An antibody against this site on KhpA, an RNA-binding protein from Bifidobacteriaceae, had to engage a largely polar surface where acidic and basic side chains lay close together, many of them on loops. Covering such groups strips away their water, a cost that well-placed polar partners must repay.

The target sequence was: MLAQAVEHLIKNIVDFPDDVSVKSHENARGELIRVRVNPEDIGRVIGRNGRTANAVRTVIQAISDHKVRVDIMDVRK

The starting antibody Fv was: VH: QVQLVQSGAEVKKPGASVKVSCKAFGYIFLKHGIHWVRQAPGQGLEWVGWISAQSDSTKYAQKFQGRVTMTRDTSISTAYMELSRLRSDDTAVYYCARSAILGDSFFIDVWGQGTMVTVSS VL: DIQMTQSPSSVSASVGDRVTIACRASQDIGKYLNWYQQRPGKAPQLLIYAASNLYSGVPSRFSGSGSGTDFTLTINSLQPEDFATYYCQQSDSWPDTFGGGTKLEIK

Predicted structure:
């Protein structure tokens, strides 16, 4: 559910939405949502001084009642 | 105002079960998970577990795994903790407590009044 | 599981004193450490979250510091209402865990 929300947000930001992959993992630190994007979209998703990535994290935290972290990486990682 | 109100004290025999309720007031119940924390007489705080108010997701301390069940009824803004196969060292005050998130920080900001559970033969 | 060790287990102090309470985690927890105050016969109350952030309504004489494994709670100019037991709690990883507590007693 949170992963689907993250995927929706990211696909609306990037130039290569078909390369977006969002997976949710559970570990001791809570839910880890890993976002993979086309390398040419990394800068757009992070944004200047990390502002875009932080905005996504803020929205996800605002609707979550559990420990959740969002990690953004390129497609090959 | 934000408040958690727990059910009353319980006296149980070894081997029985107890179910403690925790009713939430003054906030949107679905926005905050609920911790359960116990304190034996004269002892420190011991985390029992946590339940998401949004889902069935739970986390239990290893020592309670298999004996504790946490549930919630969102229609009446109430969380429950049931502890089975009670023994004398389960005698404690059981608190429910509201989890809060600010930024990436996770903490407990509101506590119920506590429910004394006494297990004696 | 992450073990939280508090020291000292108790401390005697006078009104107006400065008191420092230590909390050590068995592994790196970043800044994800919270402090609670429990007065006798009462439920705990949040003082500080994320190592150093004062919770709303908490007097400025309380402060927290640290990151990683070593954390401190400091109470400047101790007041009569500050005689209580103090607990640290890590919220970095499930299961959450509390320190053993530090009882602050009047001298």
């Amino acid at each position: 559910m949170l992963a689907q929300a993250v995927e929706h947000l990211i696909k609306n930001i990037v130039d290569f939405p078909d390369d977006v992959s969002v997976k949710s993992h559970e570990n001791a630190r809570g839910e880890l949502i890993r976002v993979r994007v086309n390398p040419e979209d990394i800068g757009r998703v992070i944004g200047r001084n990390g502002r875009t990535a932080n905005a996504v994290r803020t929205v996800i935290q605002a609707i979550s009642d559990h420990k959740v972290r969002v990690d953004i990486m390129d497609v090959r990682k | 105002q934000v408040q958690l109100v727990q059910s009353g004290a319980e006296v149980k025999k070894p081997g029985a079960s107890v179910k403690v309720s925790c009713k939430a007031f003054g906030y949107i119940f679905l926005k905050h998970g609920i911790h359960w924390v116990r304190q034996a007489p004269g002892q420190g705080l011991e985390w029992v577990g946590w339940i998401s108010a949004q889902s069935d997701s739970t986390k239990y301390a290893q020592k309670f795994q298999g004996r504790v069940t946490m549930t919630r009824d969102t229609s009446i803004s109430t969380a429950y903790m049931e502890l089975s196969r009670l023994r004398s060292d389960d005698t404690a005050v059981y608190y429910c407590a509201r989890s809060a998130i600010l930024g990436d920080s996770f903490f407990i900001d509101v506590w119920g009044q506590g429910t004394m559970v006494t297990v004696s033969s | 599981d992450i073990q939280m060790t508090q020291s000292p287990s108790s401390v005697s102090a006078s009104v107006g004193d400065r008191v420092t309470i230590a909390c050590r985690a068995s592994q790196d927890i970043g800044k994800y450490l919270n402090w609670y105050q429990q007065r006798p016969g009462k439920a705990p109350q949040l003082l500080i979250y994320a190592a150093s952030n004062l919770y709303s309504g908490v007097p400025s004489r309380f402060s927290g510091s640290g990151s990683g494994t070593d954390f401190t709670l400091t109470i400047n100019s101790l007041q009569p209402e500050d005689f209580a037991t103090y607990y640290c709690q890590q919220s970095d990883s499930w299961p959450d865990t509390f320190g053993g507590g530090t009882k602050l007693e009047i001298k």

HC and LC mark residues of the antibody's heavy and light chains, numbered sequentially along each chain, and all other residues belong to the target. Nothing was measured experimentally; both structures and binding effects were computational predictions. Each step made one change to the reference, the best design up to that point, and was compared with it.

Step 1, LC D92W in CDR-L3, came out ahead of the starting design in the prediction and became the reference. The aspartate had packed against R29 and formed salt bridges with R29 and R69. Tryptophan kept only the R29 packing, while LC S93 gained contact with R29 and HC I101 with S64. The added packing may have offset the lost charge pairs in this setting.

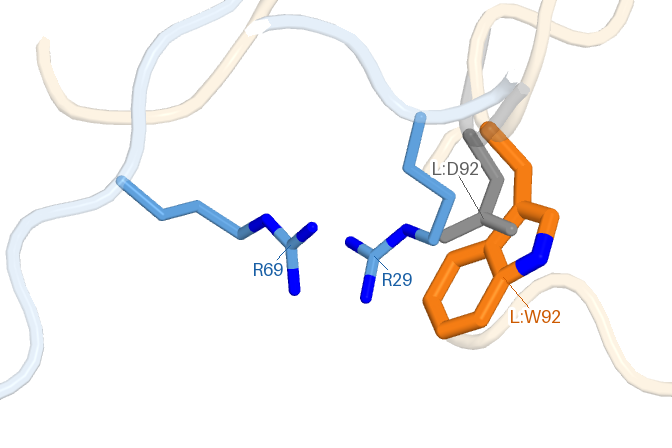
LC D92W is shown with the old side chain in gray, the new one in orange, and target R29 and R69 in blue. Dashes in these pictures mark polar contacts in a single prediction; only those that persist from model to model count as bonds in the text.

In step 2, HC K59N in CDR-H2 fell far behind in the prediction. The lysine had formed a salt bridge with E26 on a target strand, and the variant could not be placed reliably. Asparagine, shorter and neutral, probably lacked both the reach and the charge for that pairing.

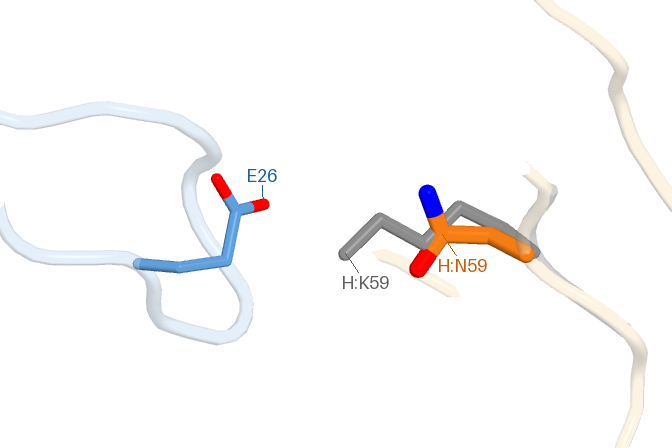
HC K59N is overlaid on the earlier design's pose, with target E26.

The prediction put step 3, HC G103Y in CDR-H3, far behind the reference. Glycine had only grazed the helical residue Q61, and tyrosine gave no dependable binding mode. The ring may have lacked room, or the loop may have needed glycine's backbone freedom.

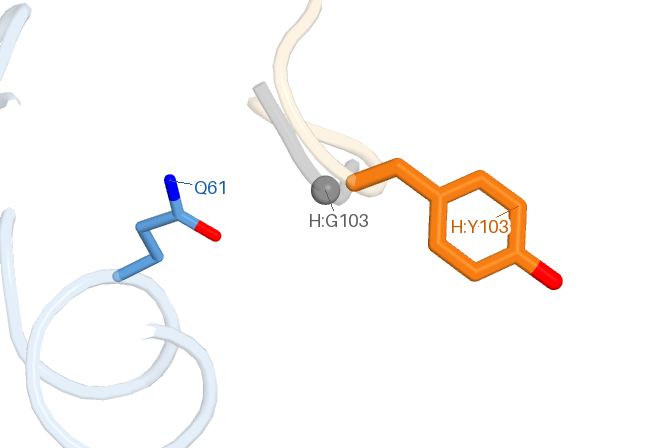
HC G103Y is laid onto the earlier pose beside target Q61.

HC I101P, in the same loop, came out far behind in the prediction at step 4. Isoleucine had rested against S64, D65 and H66, whereas the proline variant's position was uncertain. Proline offers less reach and restricts the backbone, either of which could have spoiled the fit to this target loop.

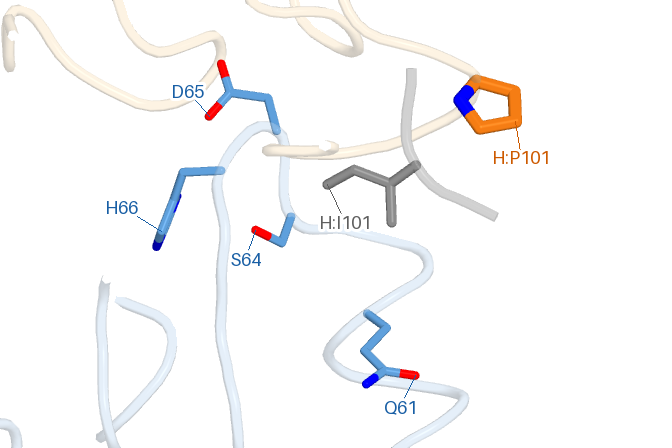
HC I101P is superimposed on the earlier pose, with target Q61, S64, D65 and H66.

Step 5 introduced HC H32K in CDR-H1, which finished about level in the prediction and was not kept. Histidine and lysine both made only marginal contact with D65, so the added positive charge produced no salt bridge. Elsewhere, LC W94 lost packing against A28 at no evident cost.

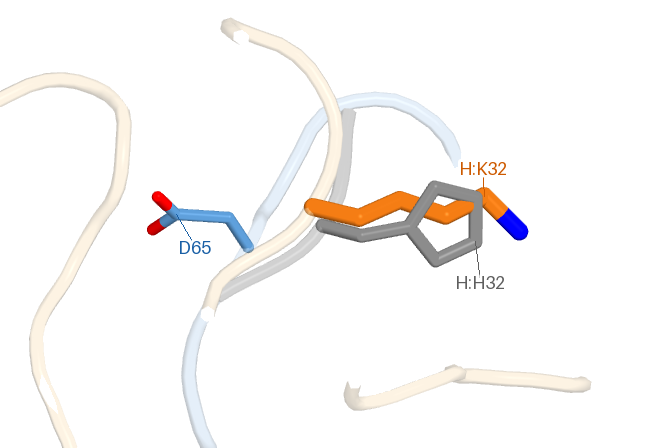
HC H32K appears with target D65.

With LC D96Q in CDR-L3, step 6 landed far behind in the prediction. The aspartate had formed a salt bridge with K67, and no reliable complex emerged for the variant. Glutamine can still hydrogen-bond but is neutral, suggesting that K67 needed a countercharge here.

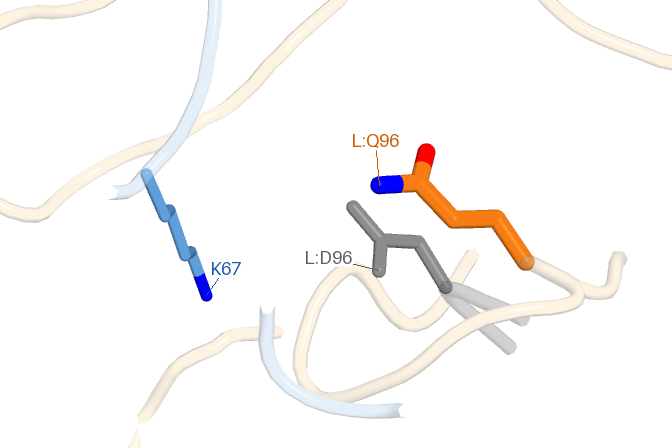
LC D96Q is drawn with target K67.

Step 7, HC Q54K in CDR-H2, came out behind in the prediction. Both residues hydrogen-bonded to the backbone of I63, made a backbone hydrogen bond to D65 and packed against D65. These unchanged contacts did not explain the loss.

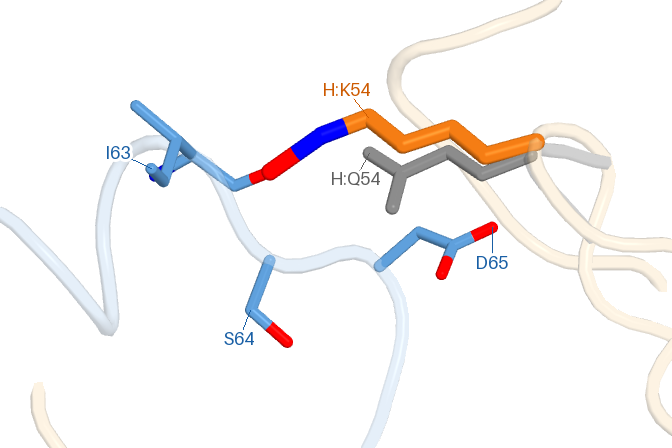
HC Q54K is shown alongside target I63, S64 and D65.

The prediction also placed HC G33P, the CDR-H1 change of step 8, behind the reference. Glycine had made only slight contact with D65, and the variant's pose was uncertain. Proline's ring and missing amide hydrogen may have been ill suited to a backbone so near the target.

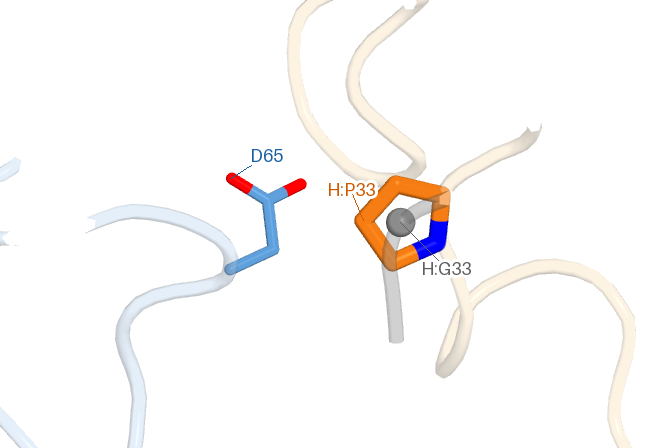
HC G33P is seen with target D65.

At step 9, HC S52K in CDR-H2 dropped far behind in the prediction. Serine had hydrogen-bonded to D65, but lysine yielded no trustworthy pose despite its complementary charge. The fit of a short hydroxyl side chain seemed to matter more than electrostatic attraction.

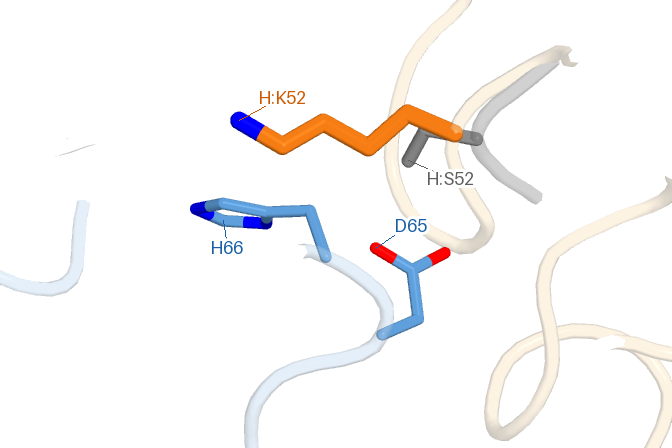
HC S52K is overlaid on the earlier pose, with target D65 and H66.

LC S91R in CDR-L3 left step 10 far behind in the prediction. The serine had made a backbone hydrogen bond to K67, and the variant could not be positioned with confidence. Although arginine offers the same backbone groups, its bulk and positive charge were probably unwelcome beside the target lysine.

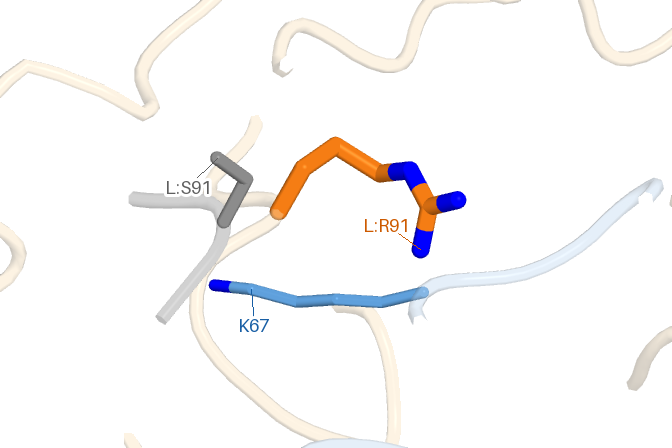
LC S91R appears beside target K67.

Step 11, HC S99F in CDR-H3, came out far ahead in the prediction and joined LC D92W in the reference. Serine had scarcely reached D65, whereas phenylalanine packed along D65, H66 and K67. HC G33 gained a backbone-to-backbone hydrogen bond with D65, and HC G103 a backbone hydrogen bond to Q61. HC I101 exchanged its D65 and H66 contacts for packing on Q61, and HC F106 lost contact with H66. The ring appeared to fill underused space against the target loop, covering it without adding charge while its neighbours rearranged.

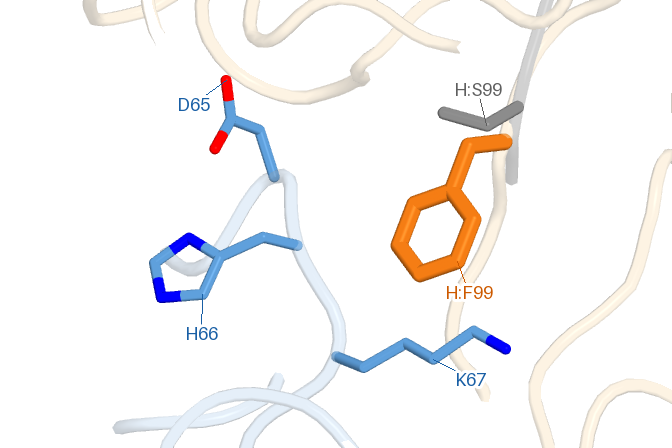
HC S99F is shown with target D65, H66 and K67.

Against this reference, HC W50S in CDR-H2 fell behind in the prediction at step 12. Tryptophan had packed against H66, while serine held no consistent target contact and was presumably too small to cover the histidine. LC W94 gained packing on A28, but the bond from HC G103 to Q61 disappeared.

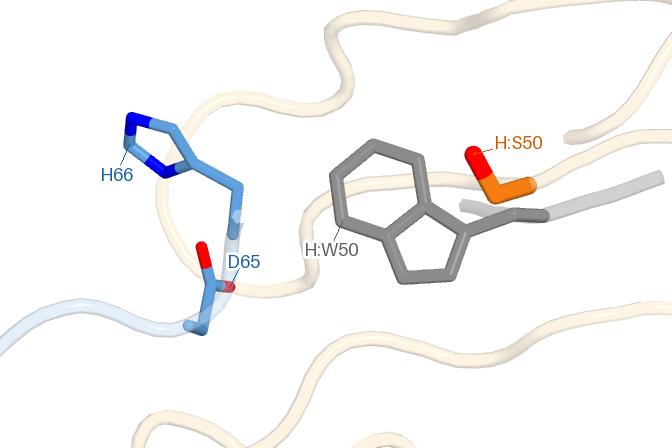
HC W50S is drawn with target D65 and H66.

In step 13, HC D104G in CDR-H3 moved ahead in the prediction and was carried forward. The aspartate had hydrogen-bonded to Q61. Glycine bonded to the same residue through its backbone, and HC G103 gave up its own bond there. Greater flexibility, or one less charge to desolvate, may have eased the loop's approach to the helix.

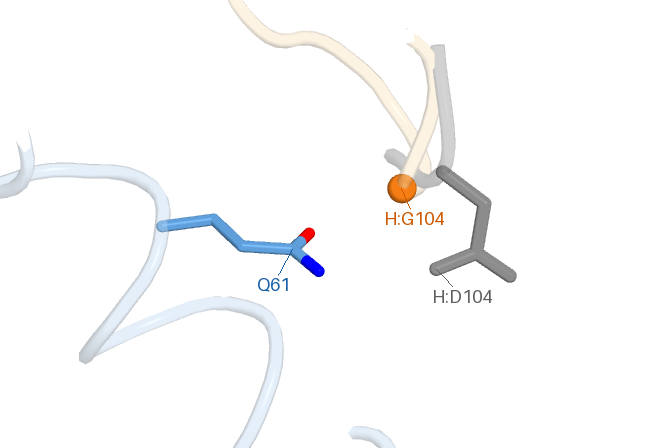
HC D104G appears with target Q61.

Step 14, LC W92D, restored the starting residue and came out about even in the prediction, so the reference kept tryptophan. Packing and a backbone hydrogen bond with R29 gave way to salt bridges with R29 and R69 and a backbone hydrogen bond to R69. HC F106 and LC Y32 also gained packing on R69, the tyrosine adding a hydrogen bond. The two arrangements seemed comparable here, suggesting that tryptophan's earlier advantage depended on the rest of the interface.

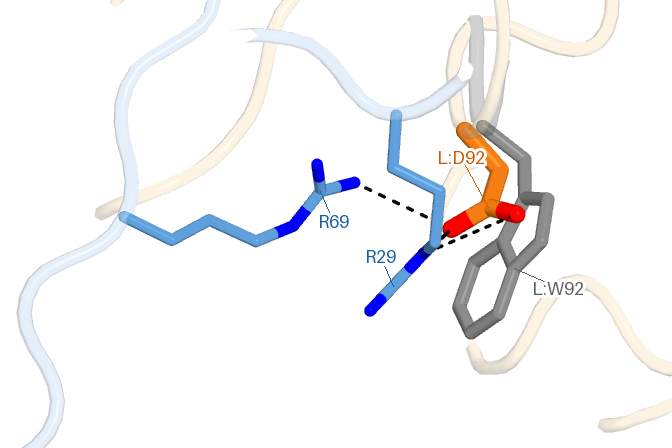
LC W92D is shown with target R29 and R69.

The prediction set HC G33H, at step 15, far behind the reference. This CDR-H1 glycine now shared a backbone-to-backbone hydrogen bond with D65, and histidine left the pose unresolved. Together with the proline result, this suggested that the close approach left little room for a side chain.

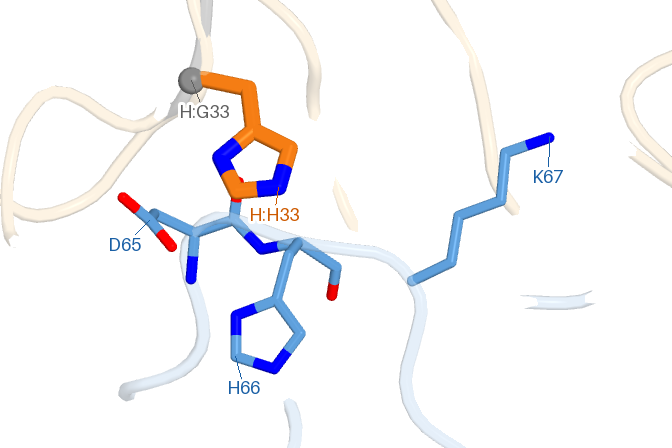
HC G33H is laid onto the earlier pose, with target D65, H66 and K67.

HC F106L in CDR-H3 came out behind in the prediction at step 16. Both side chains packed against K67, so the contacts alone did not account for the difference. A flat aromatic face may have covered the lysine better than a branched aliphatic group.

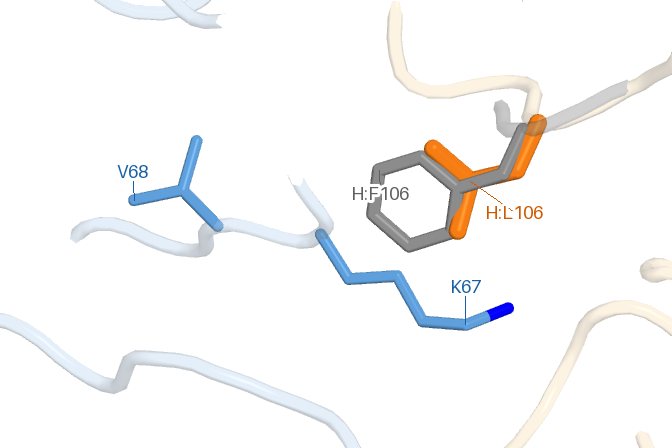
HC F106L is drawn beside target K67 and V68.

Step 17 brought HC S52H to CDR-H2 and ended far behind in the prediction. Serine had supplied a hydrogen bond to D65, and histidine, like lysine before it, gave no reliable pose. Both replacements can donate hydrogen bonds, which pointed to size and geometry as the likely constraint.

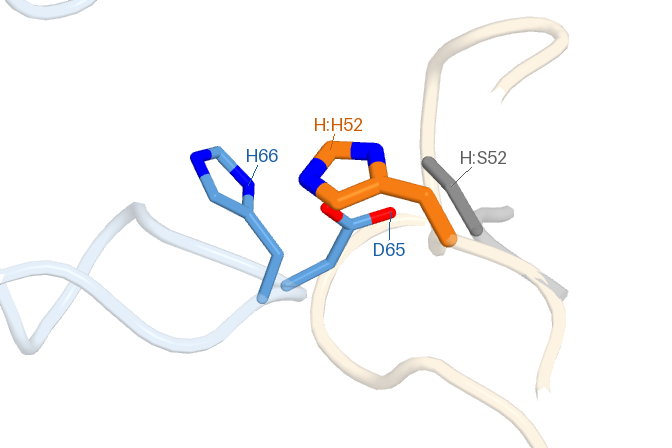
HC S52H is superimposed on the earlier pose, with target D65 and H66.

At step 18, LC S93E in CDR-L3 ran roughly level with the reference in the prediction and was not adopted. Glutamate lay against A28 and R29 just as serine had. It formed no salt bridge with the arginine, which may explain why its charge brought no benefit.

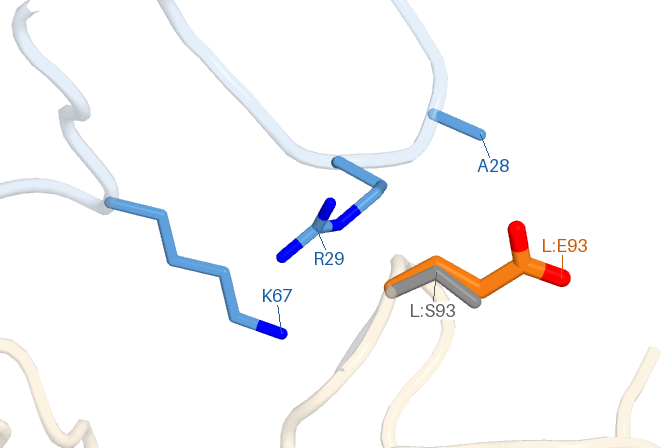
LC S93E appears with target A28, R29 and K67.

The best design overall combined LC D92W, HC S99F and HC D104G. It came out far ahead of the start in the prediction, with a confidently modelled interface.

Its sequence was: VH: QVQLVQSGAEVKKPGASVKVSCKAFGYIFLKHGIHWVRQAPGQGLEWVGWISAQSDSTKYAQKFQGRVTMTRDTSISTAYMELSRLRSDDTAVYYCARFAILGGSFFIDVWGQGTMVTVSS VL: DIQMTQSPSSVSASVGDRVTIACRASQDIGKYLNWYQQRPGKAPQLLIYAASNLYSGVPSRFSGSGSGTDFTLTINSLQPEDFATYYCQQSWSWPDTFGGGTKLEIK

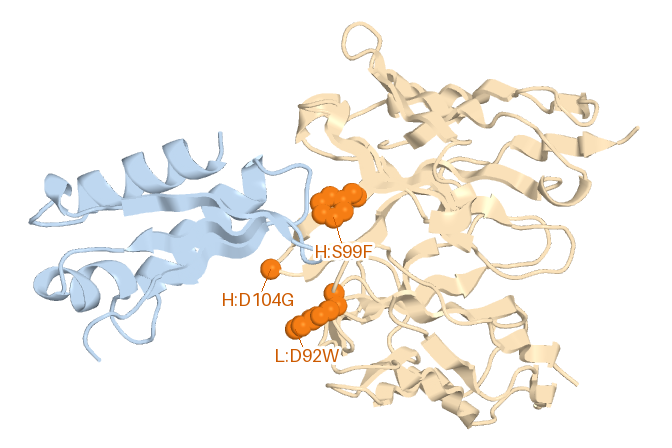
The whole final complex is shown with the target in pale blue, the antibody in pale orange, and the side chains that differ from the start as orange spheres.

Taken together, the predictions favored a binder that surrounded the target's D65, H66 and K67 with aromatic packing and closely fitted polar groups. HC F99 lay along that whole stretch, HC W50 covered H66 and HC F106 covered K67, and each was preferred to the smaller residue compared with it. Near D65 the preference was for small residues, with glycine at HC 33 and serine at HC 52, supported by backbone hydrogen bonds from HC A53 and HC Q54. Charge was favored where it formed a direct pair, as HC K59 did with E26 and LC D96 with K67.

Toward the helix at Q61, the predictions favored isoleucine at HC 101 and glycine at HC 103 and HC 104. The loop at A28 and R29, held through its backbone by LC W94, was more permissive: LC 92 accepted tryptophan or aspartate in the final setting, and LC 93 serine or glutamate. The changes to avoid were bulky residues at HC 33, HC 52, HC 103 and LC 91, proline at HC 33 or HC 101, and neutral replacements for the partners of E26 and K67. Placing lysine near D65, whether at HC 32, HC 52 or HC 54, never improved predicted binding.